# Designing a minibinder against a RinA family phage transcriptional regulator

A tyrosine stands out from one helix of this site, with arginine and lysine side chains around it. It belongs to the target, a RinA family phage transcriptional regulator from Bacillota, and the sequence used here may be just one domain of that protein.

Target sequence: MSEDRKRDNRFRTVEKLLYIHHDCEKTRYPQLDKAIDRIRDDKYYPIIEMRYFRKMKMDEIIEKLPYSRKTVYDKRNKLIDRIIDVMYADDIMKEIMETKKDA

Starting design, a helical minibinder of 91 residues: QEELSEEEEEFLLDQLEDALYMLMDAEDEAAIARLTARVRRLFSSFPRNKKREVLERLASQFSSPRERRILRRVLRNYPNSADFDRILAAQ

The two are predicted to dock like this:
Amino acid sequence: MSEDRKRDNRFRTVEKLLYIHHDCEKTRYPQLDKAIDRIRDDKYYPIIEMRYFRKMKMDEIIEKLPYSRKTVYDKRNKLIDRIIDVMYADDIMKEIMETKKDA
Amino acid sequence: QEELSEEEEEFLLDQLEDALYMLMDAEDEAAIARLTARVRRLFSSFPRNKKREVLERLASQFSSPRERRILRRVLRNYPNSADFDRILAAQ
Repeated sequence: MSEDRKRDNRFRTVEKLLYIHHDCEKTRYPQLDKAIDRIRDDKYYPIIEMRYFRKMKMDEIIEKLPYSRKTVYDKRNKLIDRIIDVMYADDIMKEIMETKKDA
Repeated sequence: QEELSEEEEEFLLDQLEDALYMLMDAEDEAAIARLTARVRRLFSSFPRNKKREVLERLASQFSSPRERRILRRVLRNYPNSADFDRILAAQ
């Protein structure tokens, strides 16, 4: 429950940052830039571009791409999770080290 | 009631619809419980004055009798039950 809430908060934060990132002329979030660079070559990257940079609604994206609704949501979620991993790497590492210490 | 931007509402709706799709397909009892809690948390995040519109959209999206039973069960805490039943019946 606490882990699910933490992930949901990070997911929501990444969505907000992606939505404004394309309109910013200067980088305010270097870890976001790093994360975007890491996913740019992913086959499903156009979903991120369409949703957050071109600001299309999910129904419009699903209509334009040759993927099922389930696939579009699944791949979007996985790409956002990869962004989370890059942006919150230090926090995640600390959590892993604390778990090993307690075990 | 907290005010959300239009964009925040759209993102929240994307997450809510996705969670409901996963819940409709879930067979594992632990997964069903986890997804139910997530659906309720996401729905409760909408302002009270937006919850009717959100419910109407969900009822349109998830229109089968099974899907409506799931919606009715997981969103039973919707504050206006007369509107809830009317909305689900109309779709």

All structures and binding effects on this page come from computation, and none has been measured.

That tyrosine is the target's Y73. The binder's first helix runs past it and on to the target's Y19, R51 and Y52, while arginines on its second helix meet the target's D4 and D8. Each design below mutates the template, meaning the best binder so far, and is compared with it.

## 1. Y21V

With Y21V, the design is expected to bind about as well as the starting template. The binder's Y21, on helix 1, packs against the target's R69 and hydrogen-bonds to it. Valine cannot make that bond, but it touches the target's R69 and K70. Elsewhere, the binder's D25 gains a salt bridge to that K70, while its E17 comes near the target's like-charged D59. Gains and losses may cancel, and the template stays.

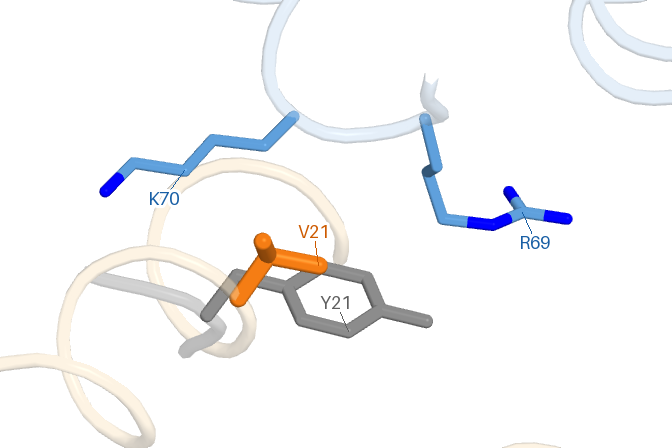
Y21V near the target's R69 and K70, with the old side chain gray, the new one orange and target residues blue. Throughout, dashed lines are the polar contacts of just the one model drawn; the text follows the consensus of the predictions, so the two can differ.

## 2. E8Y/R34N

E8Y/R34N is expected to be a weaker binder and is dropped. In the template, E8 on helix 1 forms a salt bridge with the target's K16, and R34 on helix 2 forms one with the target's D4. Both replacements are neutral, so lost charge pairing is a plausible cause. The variant has no reliable pose, and the two effects cannot be separated.

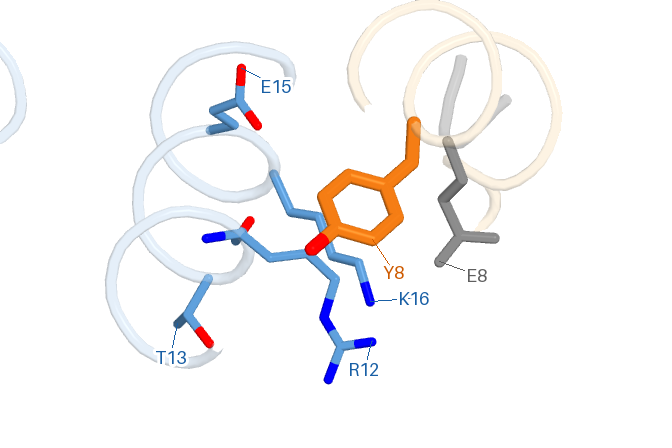
E8Y, laid onto the template's pose, with the target's R12, T13, E15 and K16.

## 3. E10R/R34K

The pair E10R/R34K gives an expected weaker binder, so the template is unchanged. The binder's E10, on helix 1, pairs with the target's R51 and K57, which an arginine would probably repel. Lysine at 34 keeps the charge facing the target's D4 but has less reach. The modelled placement is uncertain, and either mutation could be responsible.

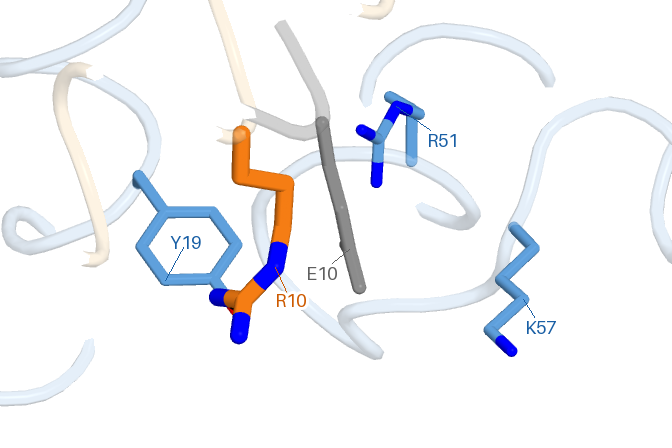
E10R with the target's Y19, R51 and K57.

## 4. D18V

A weaker binder is expected from D18V, which is set aside. The binder's D18, midway along helix 1, rests against the target's Y73 and hydrogen-bonds to its N77. No dependable pose emerges with valine, whose branched, nonpolar side chain may fit this polar spot poorly.

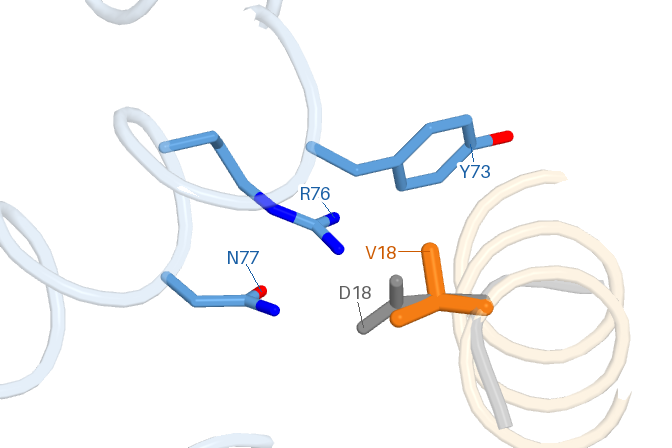
D18V, placed on the template's pose, with the target's Y73, R76 and N77.

## 5. D18S

D18S is expected to be a stronger binder and becomes the template. Serine keeps the contact with the target's Y73, although the hydrogen bond to N77 goes. The binder's E17 now also packs against Y73 and forms a salt bridge with the target's R69, and the binder's E10 settles against the target's K57. Taken with the valine result, this suggests that a small polar side chain lets the helix sit more snugly.

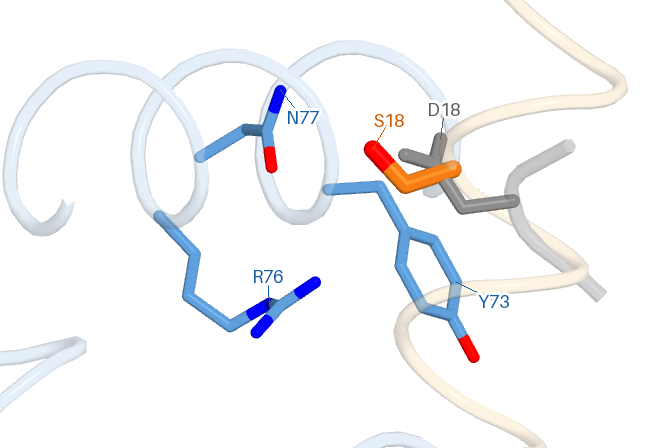
D18S with the target's Y73, R76 and N77.

## 6. L42F

L42F makes for an expected weaker binder and is not kept. The binder's L42, on helix 2, has no lasting contact with the target. Phenylalanine reaches the target's D8, and the binder's F11 picks up the target's R12. However, the binder's E7, E8 and E10 lose, respectively, packing with the target's Y19, a salt bridge with K16 and packing with K57. The larger ring may shift helix 1 out of place.

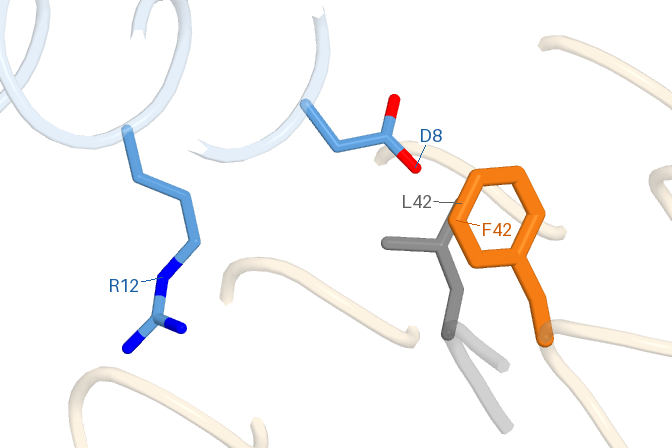
L42F with the target's D8 and R12.

## 7. E10D

Expected binding is essentially unchanged by E10D, and the template keeps its glutamate. The shorter aspartate no longer packs against the target's K57 but retains the salt bridge to it. Side-chain length seems to matter little between these two acids.

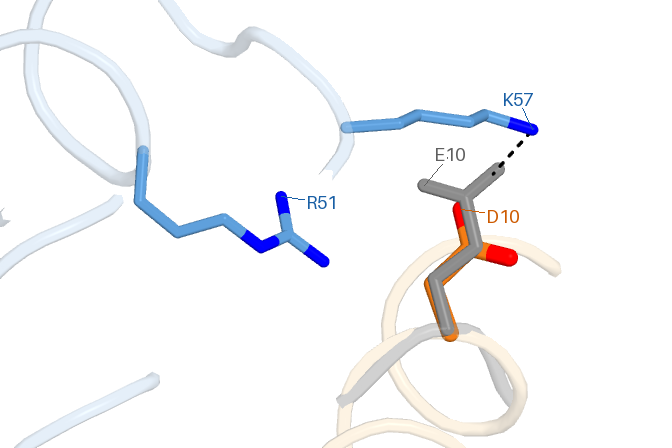
E10D with the target's R51 and K57.

## 8. E10W/Y21E

E10W/Y21E is expected to be a much weaker binder and is discarded. Tryptophan puts a bulky, neutral ring where the binder's E10 pairs with the target's K57. Glutamate removes the ring of the binder's Y21, which in this template lies against the target's R69, K70 and Y73. Either could disrupt the interface, and no trustworthy pose is available to say more.

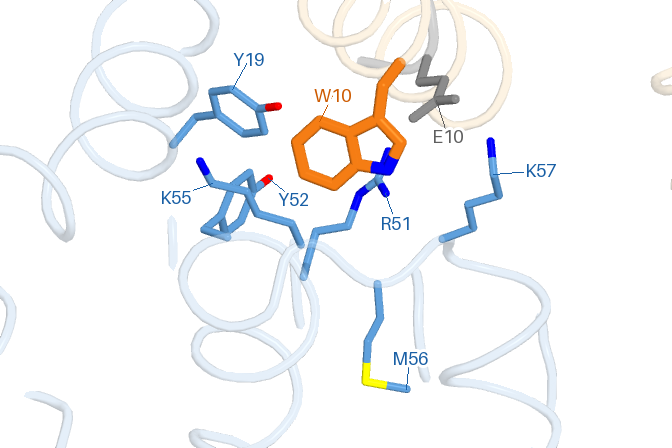
E10W with the target's Y19, R51, Y52, K55, M56 and K57.

## 9. Q61W

For Q61W the expectation is a weaker binder, so glutamine stays. The binder's Q61, on helix 3, touches the target's R69 and hydrogen-bonds to it. Tryptophan keeps only the packing. The missing bond may contribute, or the large ring may simply fit less well.

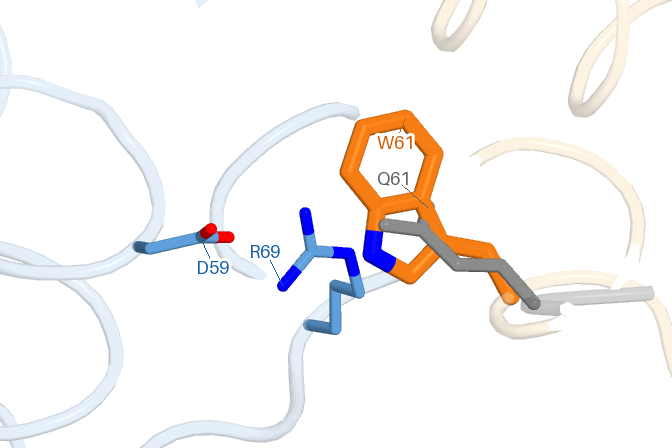
Q61W with the target's D59 and R69.

## 10. E17K

E17K is expected to be a much stronger binder and takes over as the template. The binder's E17 has a salt bridge with the target's R69, plus a hydrogen bond and packing with its Y73. Lysine keeps only the packing. The salt bridge from the binder's E10 to the target's K57 also disappears, as does the hydrogen bond from the binder's Q61 to R69.

These contacts do not explain the gain. Lysine might suit the neighborhood of the target's acidic D59, which E17 approaches in design 1, but no such pairing appears in the model.

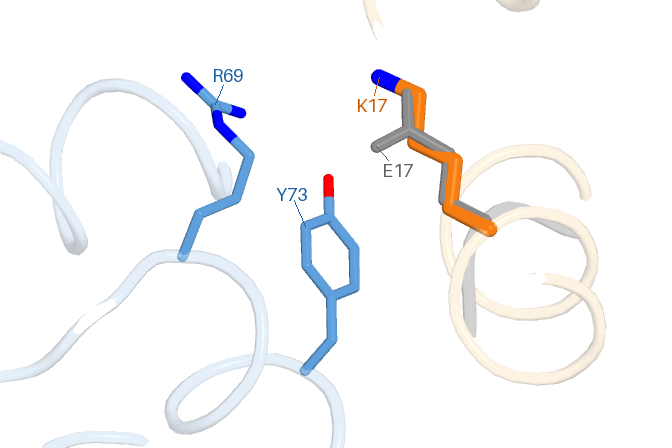
E17K with the target's R69 and Y73.

## 11. Y21L/R34K

Combining Y21L with R34K yields what is expected to be a far weaker binder, and neither is retained. In the template, Y21 covers the target's R69, K70 and Y73, and R34 lies against the target's D4. Leucine lacks the flat ring, and lysine lacks arginine's broad charged tip. The pose is unreliable, and the loss cannot be assigned to one mutation.

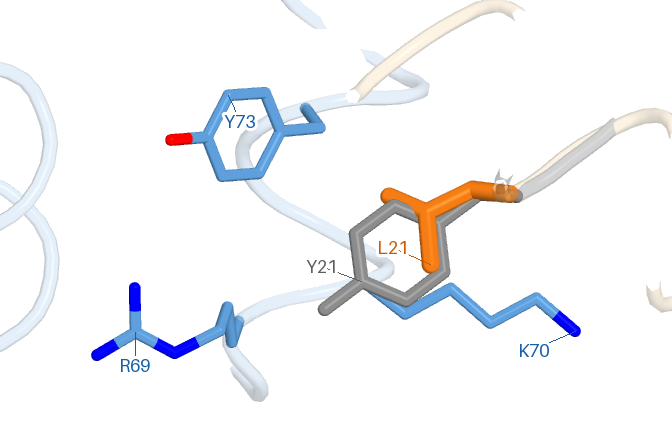
Y21L, overlaid on the template's pose, with the target's R69, K70 and Y73.

## 12. Y21M

Y21M alone is expected to be a much weaker binder, leaving the template as it is. Flexible methionine may be a poor substitute for the ring against the target's R69, K70 and Y73, though the complex cannot be placed with confidence. Valine is tolerated in design 1, so a ring is not always required. The difference may lie in side-chain shape or in the intervening mutations at binder positions 17 and 18.

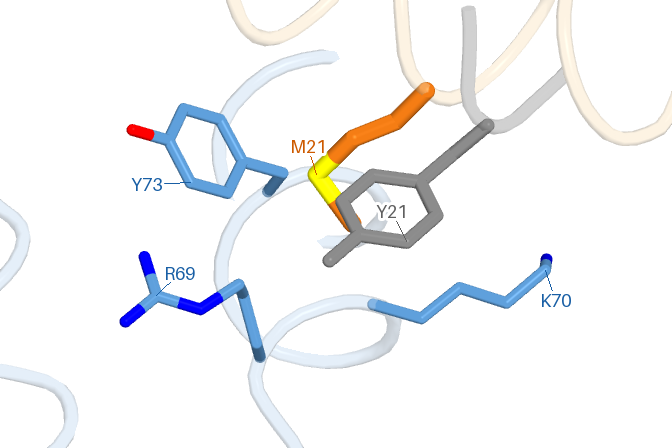
Y21M with the target's R69, K70 and Y73.

## 13. A59G

A59G is expected to be neither a stronger nor a weaker binder, and is not carried forward. At this position on the binder's helix 3, neither alanine nor glycine makes steady contact with the target, which is consistent with the lack of effect.

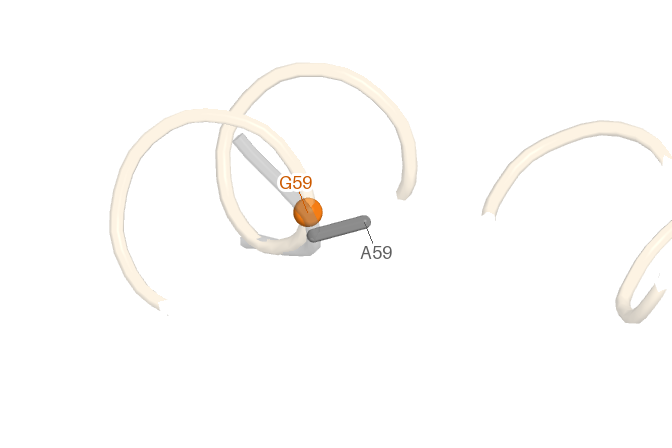
A59G, with no target residue near enough to be drawn.

## 14. A19I/A37R

A19I/A37R is expected to be a stronger binder, and both mutations enter the template. Neither original alanine has a stable target contact. The new I19, on helix 1, only grazes the target's D8, and R37, on helix 2, makes no consistent contact.

Most of the change is in their neighbors. The binder's Q15 trades its hydrogen bond to the target's E15 for one to the backbone of D8. The binder's S18 gains a hydrogen bond to the backbone of the target's Y73, and its R38 packs against the target's D4. This suggests an indirect improvement in how the helices sit, which cannot be credited to either mutation alone.

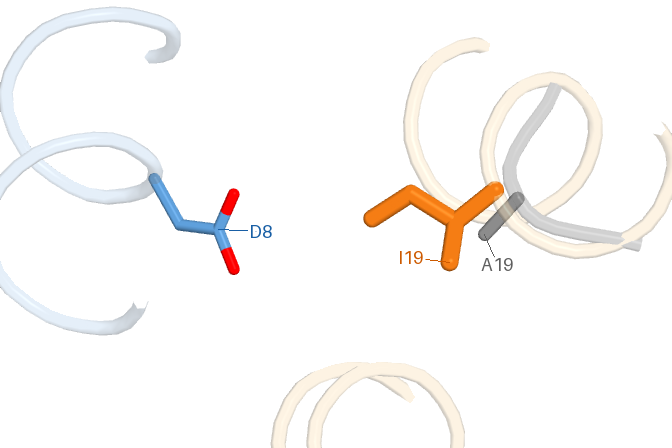
A19I with the target's D8.

## 15. Y21M

On the updated template, Y21M is again expected to be a far weaker binder and is dropped. Here the binder's Y21 packs against the target's K70 and Y73, and the methionine variant has no convincing pose. The latest mutations apparently do not compensate for this replacement.

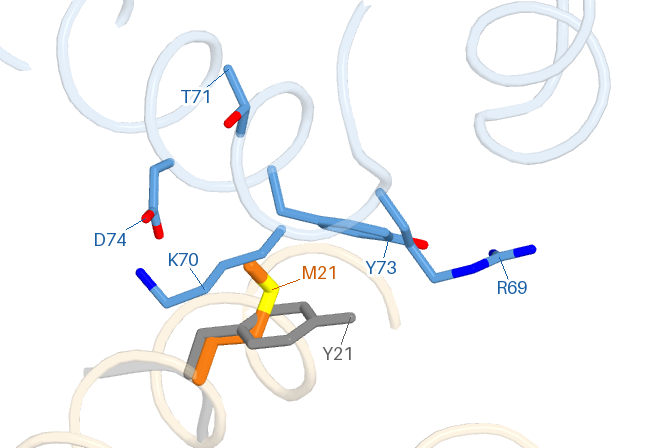
Y21M, set onto the template's pose, with the target's R69, K70, T71, Y73 and D74.

## 16. Y21Q/Q61L

A much weaker binder is expected from Y21Q/Q61L, so the template stands. Glutamine replaces the binder's ring against the target's K70 and Y73, and leucine replaces the polar side chain touching its R69. Both positions have proved sensitive in single mutants, so either could contribute. The pose is too uncertain to show new contacts.

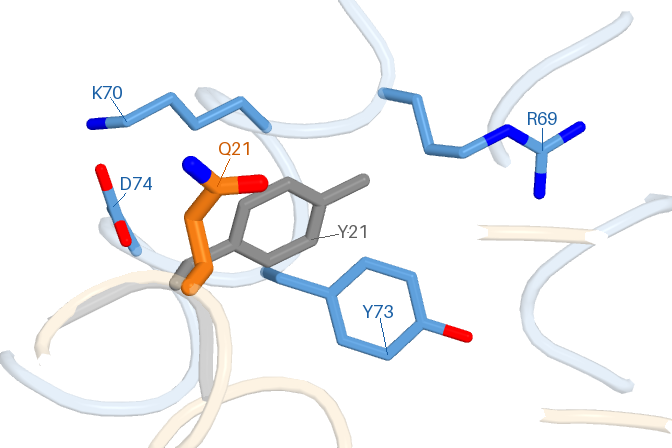
Y21Q, superimposed on the template's pose, with the target's R69, K70, Y73 and D74.

## What the predictions favor

Design 14 is the best overall, carrying E17K/D18S/A19I/A37R. It is expected to be a much stronger binder than the starting design, and its interface is modelled with confidence.

Final sequence: QEELSEEEEEFLLDQLKSILYMLMDAEDEAAIARLTRRVRRLFSSFPRNKKREVLERLASQFSSPRERRILRRVLRNYPNSADFDRILAAQ

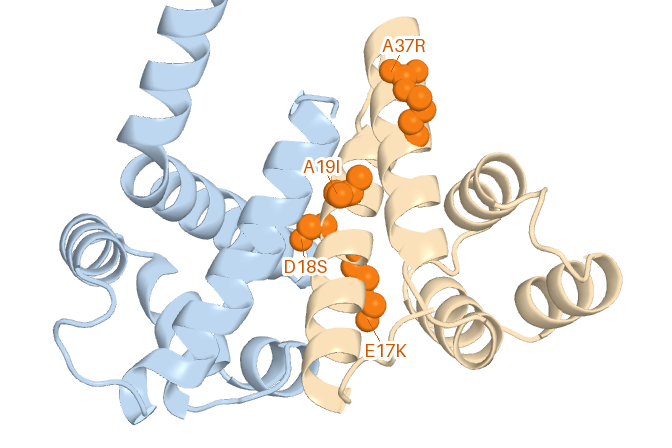
The final complex, with the target pale blue, the binder pale orange and side chains that differ from the start as orange spheres.

The predictions favor a first helix that surrounds the target's Y73 with binder residues D14, K17, S18 and Y21. Lysine is much preferred to glutamate at 17. Position 18 suits a small polar residue, and serine there ends up hydrogen-bonding to the target's R76 and the backbone of Y73. Tyrosine is the safest choice at 21, with valine tolerated on the starting design and untested afterward.

The rest of helix 1 supplies an aromatic F11 against the target's E15, Y19, R51 and Y52, and acids at 8, 14 and 25 that pair with the target's K16, R51 and K70. Either acid serves at binder position 10 where compared. On helix 2, R34, R38 and R41 meet the target's D4 and D8, and I19 and R37 are favored together. Of these, F11, D14, D25, R38 and R41 are never mutated, so their roles rest on modelled contacts alone.

The predictions argue against valine at binder position 18, methionine at 21, phenylalanine at 42 and tryptophan at 61. Replacing E8 or R34, or removing the acid at 10, also looks risky, although that evidence comes only from double mutants.